# Fitting a minibinder to a PepSY-like domain

The target is a beta-lactamase-inhibitor-like PepSY-like domain-containing protein from Sutterella megalosphaeroides.

Target sequence: MADAVPEVVRAYVQTTFGDIPRIEWDFDEDTNTFEADFELAGDREVELRIRPDGTLFSAKEDVPASEIPEYVKAAALKEIPGARILGANKLTDRTGTVLWDVGLRATNNGRFYRNVRIPEQQLKR

Starting binder, 65 residues: MTIKERRKELYKKLKKAMKDYFEKNGIKFDEKEIEEISESMANHYFDDKFEIAFDVIEEYEKKQQ

The predicted pose of the binder on its target:
Amino acid sequence: MADAVPEVVRAYVQTTFGDIPRIEWDFDEDTNTFEADFELAGDREVELRIRPDGTLFSAKEDVPASEIPEYVKAAALKEIPGARILGANKLTDRTGTVLWDVGLRATNNGRFYRNVRIPEQQLKR
Amino acid sequence: MTIKERRKELYKKLKKAMKDYFEKNGIKFDEKEIEEISESMANHYFDDKFEIAFDVIEEYEKKQQ
């Protein structure tokens, strides 16, 4: 299973995230992708789906509240004023588009948790 | 046990702990809301999972007044 993972796929993780001591590998036949699942410092999970040619198919990364970009936090709080930001997942799709799935502690009637999805604006040069 | 399975087990235990606490102390709660919160904790990243569970308990205790 892990020994069936192409070198170029393993190299994607090492190049992007450095030396990761323990990667849990799987293969998704529906998307024809290798799934890498691992932890960074602070109990942060990263899930990657990587095509056999070594290109990224998708990513889901745990991001603590302190590391969410300020414009993302501002947009989320505009949607739910007075909320407390609890953390986020940074989602990258197969086109390279990044979406921030921000978790918020809301104070409305009987609902303690909300998610708001904020697109990342990418600058072209 | 995989990383994903480990997280789901944690949130399943947190869900049970919240329900057990409410039932033991006679606190009325909305079971669907607890299920939704637990599912959210399993599928999304939060800085402090225990803080969320304590916040839920505190809010339900306030509603008893």
């Amino acid at each position: 299973m892990a020994d069936a993972v192409p070198e170029v796929v393993r190299a994607y993780v090492q190049t992007t995230f450095g030396d990761i001591p323990r990667i849990e590998w799987d293969f998704d036949e529906d998307t024809n992708t290798f799934e890498a699942d691992f932890e960074l410092a602070g109990d942060r999970e990263v899930e990657l789906r990587i095509r056999p040619d070594g290109t990224l198919f998708s990513a889901k990364e745990d991001v603590p509240a302190s590391e969410i970009p300020e414009y993302v936090k501002a947009a989320a709080l505009k949607e739910i004023p007075g909320a407390r930001i609890l953390g986020a997942n940074k989602l990258t799709d197969r086109t390279g588009t990044v979406l921030w799935d921000v978790g918020l502690r809301a104070t409305n009637n009987g609902r303690f948790y909300r998610n708001v999805r904020i697109p990342e604006q990418q600058l072209k040069r | 046990m995989t990383i994903k399975e480990r997280r789901k087990e944690l949130y399943k235990k947190l869900k049970k702990a919240m329900k057990d606490y409410f039932e033991k102390n006679g606190i009325k709660f909305d079971e669907k809301e607890i299920e939704e919160i637990s599912e959210s904790m399993a599928n999304h990243y939060f800085d402090d999972k225990f803080e969320i569970a304590f916040d839920v308990i505190e809010e339900y205790e306030k509603k008893q007044q």

The site lies mostly on strands. The binder's first helix faces an acidic patch around target Glu45, its central loop lies near target Asn89 and Asp101, and its other two helices meet target Phe112 and Tyr113.

All structures and outcomes here are computed predictions, unverified by experiment. Each step is compared with the reference, the best design so far. Replaced residues belong to the binder, and the partners they touch belong to the target.

## The central loop and its flanking helices

Problem: Is predicted binding worse or better with leucine in place of Ile3 and lysine in place of His44? Ile3 rests against Glu24, Phe38, Glu39 and Glu45; His44 hydrogen-bonds to Asp101 and Asn115.

Solution: Far worse. The model cannot place this variant reliably, so contacts offer no explanation.

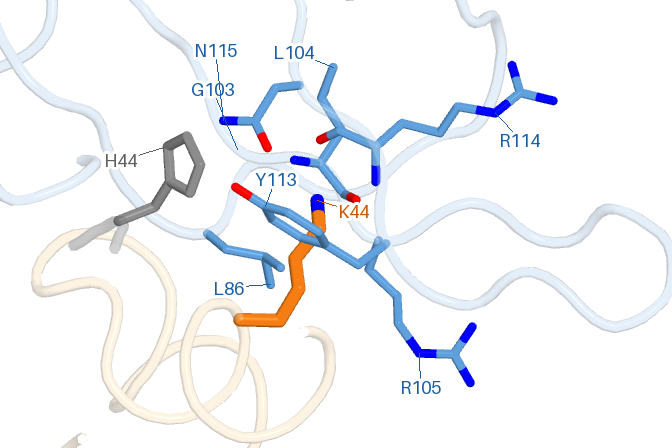
Lysine in place of His44, overlaid on the earlier pose near target Tyr113 and Asn115, with the old side chain gray, the new orange and target residues blue. Each close-up shows one of several predicted models, with close polar atoms joined by dashes; the description keeps to bonds found in a majority of the models.

Problem: Do asparagine in place of Tyr45 and tyrosine in place of Glu59 impair predicted binding? Tyr45 lies against Asp62, Val63 and Pro64; Glu59 forms a salt bridge with Arg105.

Solution: Yes, it is impaired. The binder's position becomes uncertain, and neither replacement can be singled out.

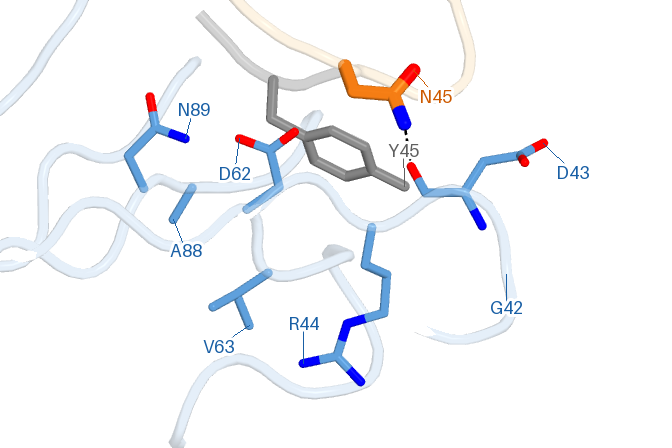
Asparagine in place of Tyr45, near target Asp43, Asp62 and Asn89.

Problem: Would lysine in place of His44, with asparagine in place of Tyr45, disrupt modelled binding? The old pair reaches Asp101, Asn115 and the stretch from Asp62 to Pro64.

Solution: No, it greatly enhances it, and this design becomes the reference. The pose shifts. Lys44 lies along Ala88, Val102 and Gly103, hydrogen-bonds to Asn89 and forms a salt bridge with Asp101, while Asn45 bonds to the backbone of Asp43. Lysine's slender chain and charged tip seem to suit this spot. Both replacements lost with other companions, so the gain may depend on their combination.

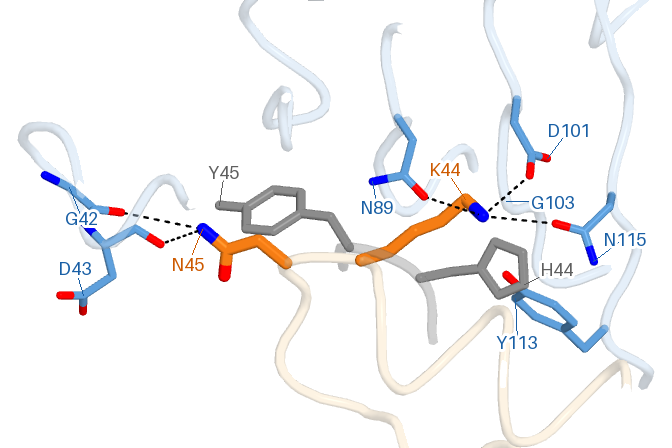
Lysine in place of His44 and asparagine in place of Tyr45, near target Asp43, Asn89 and Asp101.

## The outer helices and the Leu86 patch

Problem: Is computed binding worse or better with tyrosine in place of Glu59 and arginine in place of Lys62? Glu59 now only grazes Gly110 and Arg111; Lys62 has no lasting partner.

Solution: Worse. Tyr59 bonds to the backbones of Gly110 and Arg111 and meets Phe112, while Arg62 stays unengaged. Binder Lys4 and Arg6 lose salt bridges, which may outweigh the local gain.

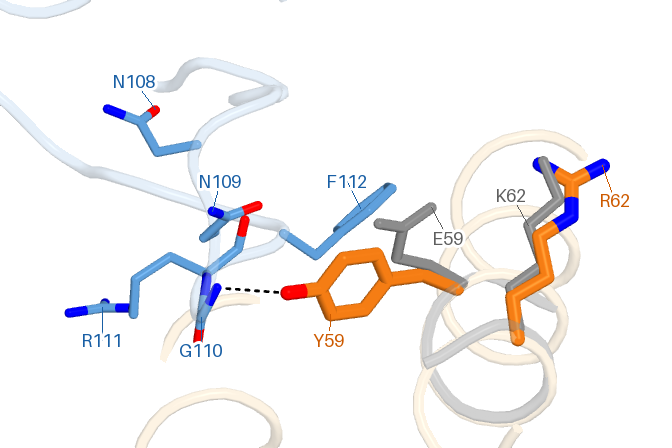
Tyrosine in place of Glu59 and arginine in place of Lys62, with the old binder overlaid on the new pose, near target Gly110, Arg111 and Phe112.

Problem: Do leucine in place of Ile3 and leucine in place of Phe46 impair predicted binding? Ile3 touches Glu24, Asp37, Phe38 and Glu45; Phe46 sits against Leu86 and Tyr113.

Solution: Yes, severely. Leu3 trades Glu45 for Glu39, and Leu46 keeps both partners and adds Gly87. However, binder Ile37 and Met41 leave target Tyr113, and binder Lys44 loses its bond to Asn89. The aromatic ring may help seat these neighbors.

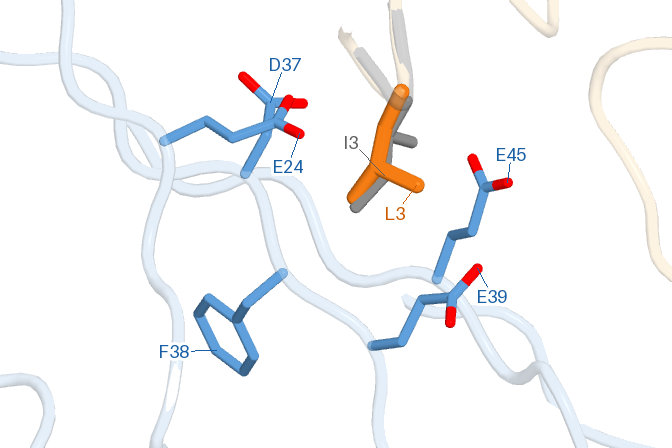
Leucine in place of Ile3, near target Glu24, Phe38 and Glu39.

Problem: Would leucine in place of Ile3 and tyrosine in place of Glu59 disrupt modelled binding? Ile3 covers the patch around Phe38; Glu59 brushes Gly110 and Arg111.

Solution: Yes, it is weakened. Leu3 again trades Glu45 for Glu39, and Tyr59 leans on Arg111 and Phe112, but binder Lys4 loses Asp26 and Asp37. Tyrosine at 59 has now accompanied three losses, suggesting that its bulk is unhelpful, though it is never tested alone.

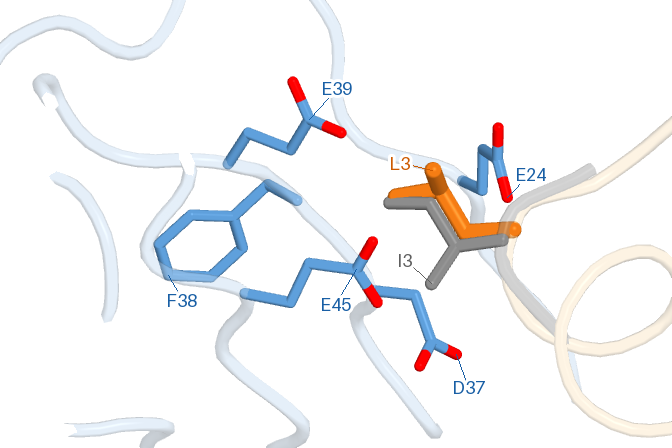
Leucine in place of Ile3, beside target Asp37, Glu39 and Glu45.

Problem: Is predicted binding worse or better with glutamate in place of Arg6 and leucine in place of Ile52? Arg6 pairs with Glu45; Ile52 contacts Leu86, Arg105 and Tyr113.

Solution: Far worse. Glu6 puts a negative charge beside Glu45, and Leu52 retains only Leu86. Repulsion and a poorer fit could both contribute.

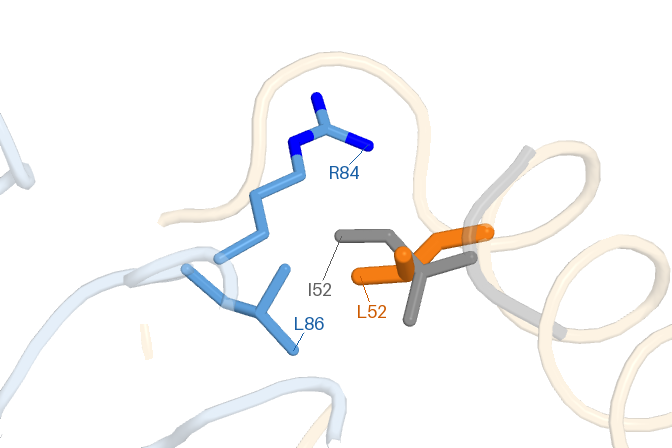
Leucine in place of Ile52, with the old binder overlaid on the new pose, near target Arg84 and Leu86.

## The acidic strands and the Tyr113 patch

Problem: Do tyrosine in place of Arg7 and asparagine in place of Phe46 impair computed binding? Arg7 forms a salt bridge with Glu45; Phe46 covers Leu86 and Tyr113.

Solution: Yes, badly. No dependable arrangement emerges. Losing either the positive charge or the hydrophobic ring is a plausible cause.

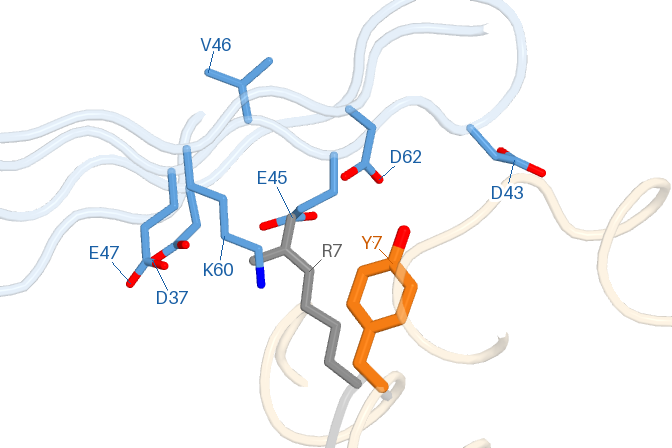
Tyrosine in place of Arg7, near target Asp37, Glu45 and Glu47.

Problem: Would glutamate in place of Arg7 and leucine in place of Ser40 disrupt predicted binding? Arg7 pairs with Glu45; Ser40 hydrogen-bonds to Tyr113 and Asn115.

Solution: Yes, heavily, and the docking is uncertain. Glutamate would face an acidic surface, and leucine has no hydroxyl for serine's bonds, so either could be costly.

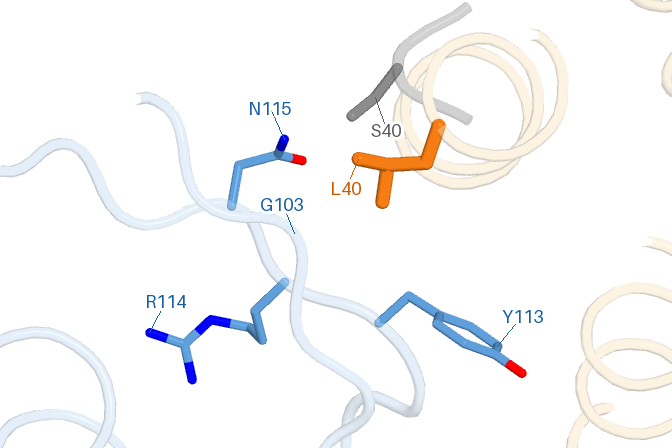
Leucine in place of Ser40, near target Tyr113 and Asn115.

Problem: Is modelled binding worse or better with leucine in place of Phe46 and asparagine in place of Asp55? Phe46 meets Leu86 and Tyr113; Asp55 pairs with Arg105 and touches Arg111.

Solution: Far worse, with no trustworthy placement. Neutral asparagine cannot form the salt bridge, and removing the ring again coincides with a large loss.

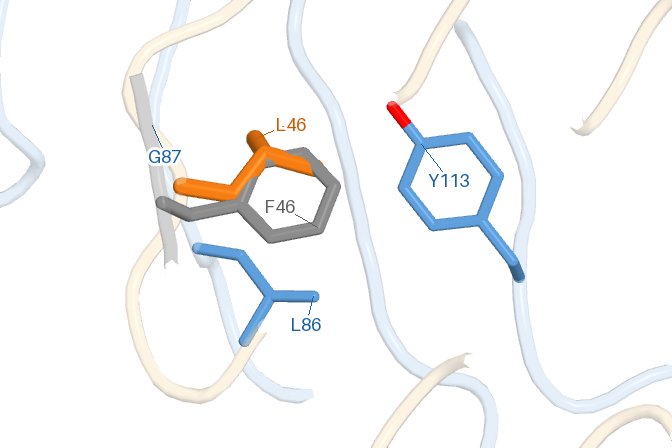
Leucine in place of Phe46, near target Leu86, Gly87 and Tyr113.

Problem: Do valine in place of Ser40 and arginine in place of Lys44 impair predicted binding? Ser40 bonds to Tyr113 and Asn115; Lys44 runs along Ala88, Val102 and Gly103 and engages Asn89 and Asp101.

Solution: Yes, sharply. Val40 touches Tyr113 but loses both hydrogen bonds. Arg44 keeps the polar links and adds one to Tyr113, yet gives up lysine's close packing. Shape may matter here as well as charge.

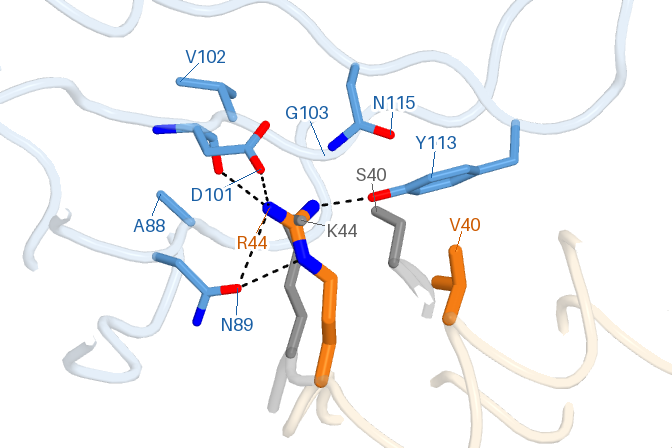
Arginine in place of Lys44 and valine in place of Ser40, near target Asn89, Asp101 and Tyr113.

## The first helix and the central loop

Problem: Would alanine in place of Arg7 and glutamine in place of Asn43 disrupt computed binding? Arg7 pairs with Glu45; Asn43 hydrogen-bonds to Lys60 and, through its backbone, Asn89.

Solution: Yes, greatly, leaving the complex poorly defined. Alanine removes the charge, while the longer glutamine may fit asparagine's spot badly.

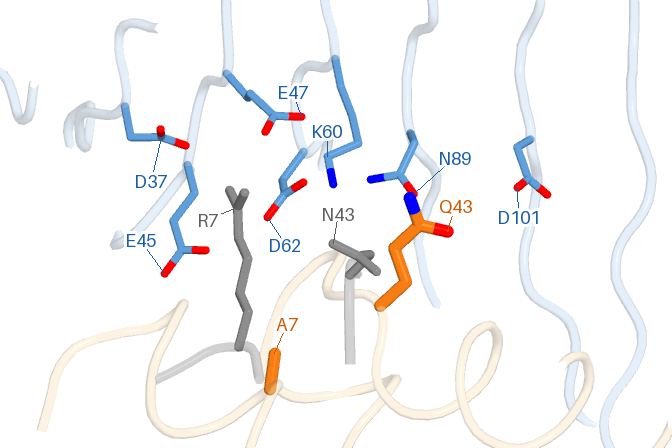
Alanine in place of Arg7 and glutamine in place of Asn43, overlaid on the earlier pose near target Glu45, Lys60 and Asn89.

Problem: Is predicted binding worse or better with leucine in place of Ile3 and glycine in place of Glu58? Ile3 touches Glu24, Asp37, Phe38 and Glu45; Glu58 has no consistent partner.

Solution: Better, and both replacements enter the reference. Leu3 adds Glu39 while keeping Glu45, and binder Arg7 gains a salt bridge with Glu47. Gly58 stays off the target. The first helix may sit better, but Leu3 also appears in three losing designs and cannot take the credit alone.

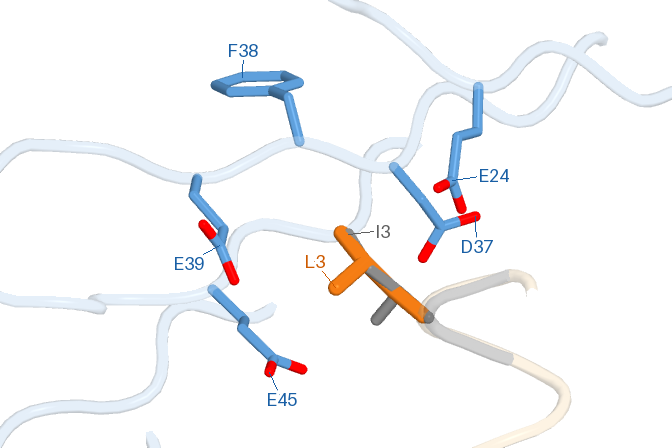
Leucine in place of Ile3, among target Glu24, Asp37, Phe38, Glu39 and Glu45.

Problem: Do histidine in place of Arg7 and alanine in place of Asn45 impair modelled binding? Arg7 now pairs with Asp37, Glu45 and Glu47; Asn45 bonds to the backbone of Asp43 and touches Asp62.

Solution: Yes, severely, and the orientation is unresolved. Histidine is shorter and mostly neutral, and alanine's side chain cannot hydrogen-bond. Either loss could matter.

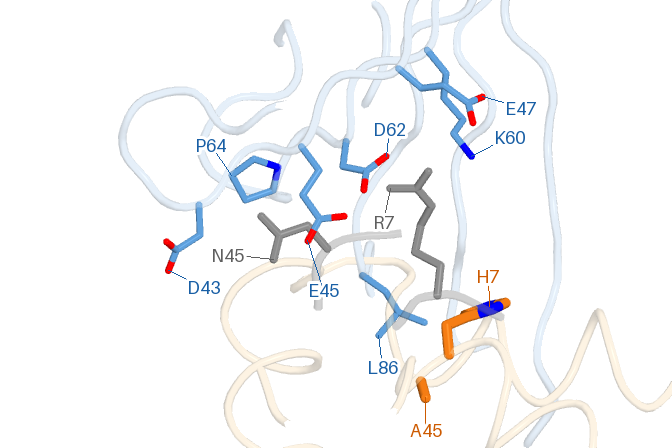
Histidine in place of Arg7 and alanine in place of Asn45, overlaid on the earlier pose near target Asp43, Glu45 and Glu47.

Problem: Would threonine in place of Lys44 and methionine in place of Val56 disrupt predicted binding? Lys44 engages Asn89 and Asp101; Val56 rests on Phe112.

Solution: Yes, strongly, and no clear binding mode is found. Threonine lacks lysine's reach and charge, though methionine's extra length may also interfere.

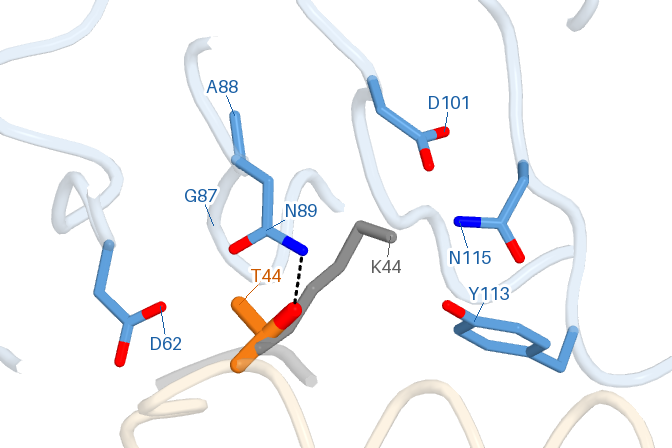
Threonine in place of Lys44, near target Asn89 and Asp101.

Problem: Is computed binding worse or better with arginine in place of Leu3 and phenylalanine in place of Lys44? Leu3 spans the patch around Phe38; Lys44 combines close packing with bonds to Asn89 and Asp101.

Solution: Far worse. Arg3 gains a salt bridge with Glu39 but stops packing against Glu24, Asp37 and Phe38. Phe44 occupies lysine's spot without its polar bonds. Each seems to sacrifice something useful.

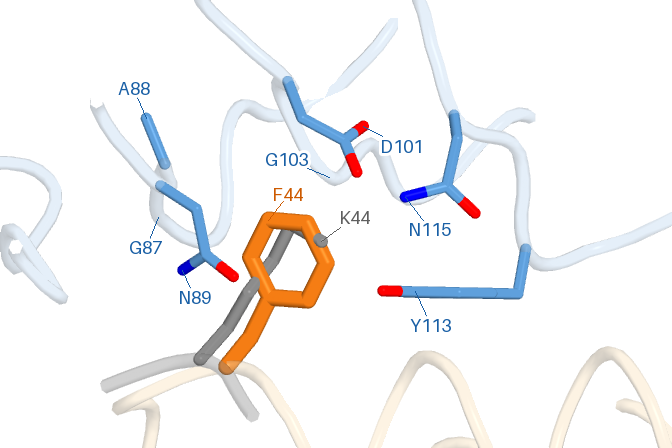
Phenylalanine in place of Lys44, near target Ala88, Asn89, Asp101 and Gly103.

## The whole interface

The best design carries Leu3, Lys44, Asn45 and Gly58. Its interface is confidently modelled, and it is predicted to bind far better than the starting binder.

Final sequence: MTLKERRKELYKKLKKAMKDYFEKNGIKFDEKEIEEISESMANKNFDDKFEIAFDVIGEYEKKQQ

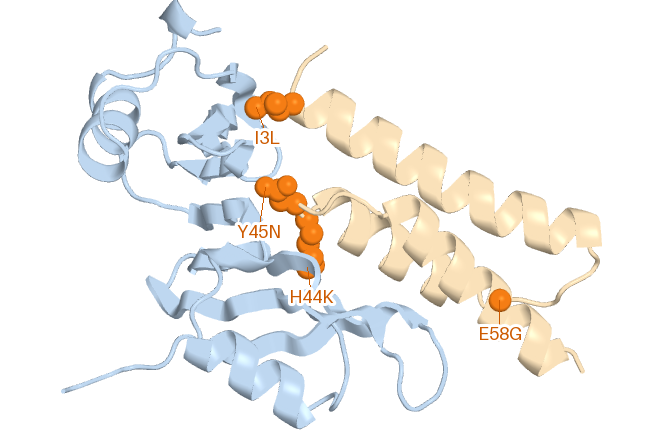
The final complex, with the target pale blue, the binder pale orange and changed side chains as orange spheres.

Replacements always come in pairs, so individual preferences remain inferences. The predictions favor lysine at binder position 44, combining close packing with a salt bridge to target Asp101, alongside asparagine at 45. Against the target's acidic strands, they favor an aliphatic side chain at binder position 3 and arginines at 6 and 7.

Around target Leu86, Phe112 and Tyr113, they favor keeping the binder's hydrophobic Phe46, Ile52 and Val56. Binder Ser40 and Asn43 supply hydrogen bonds, and binder Asp55 complements target Arg105 and Arg111.

The predictions argue against acids at binder positions 6 and 7, hydrophobic side chains at 40, removing the ring at 46, trading away Lys44 and adding tyrosine at 59.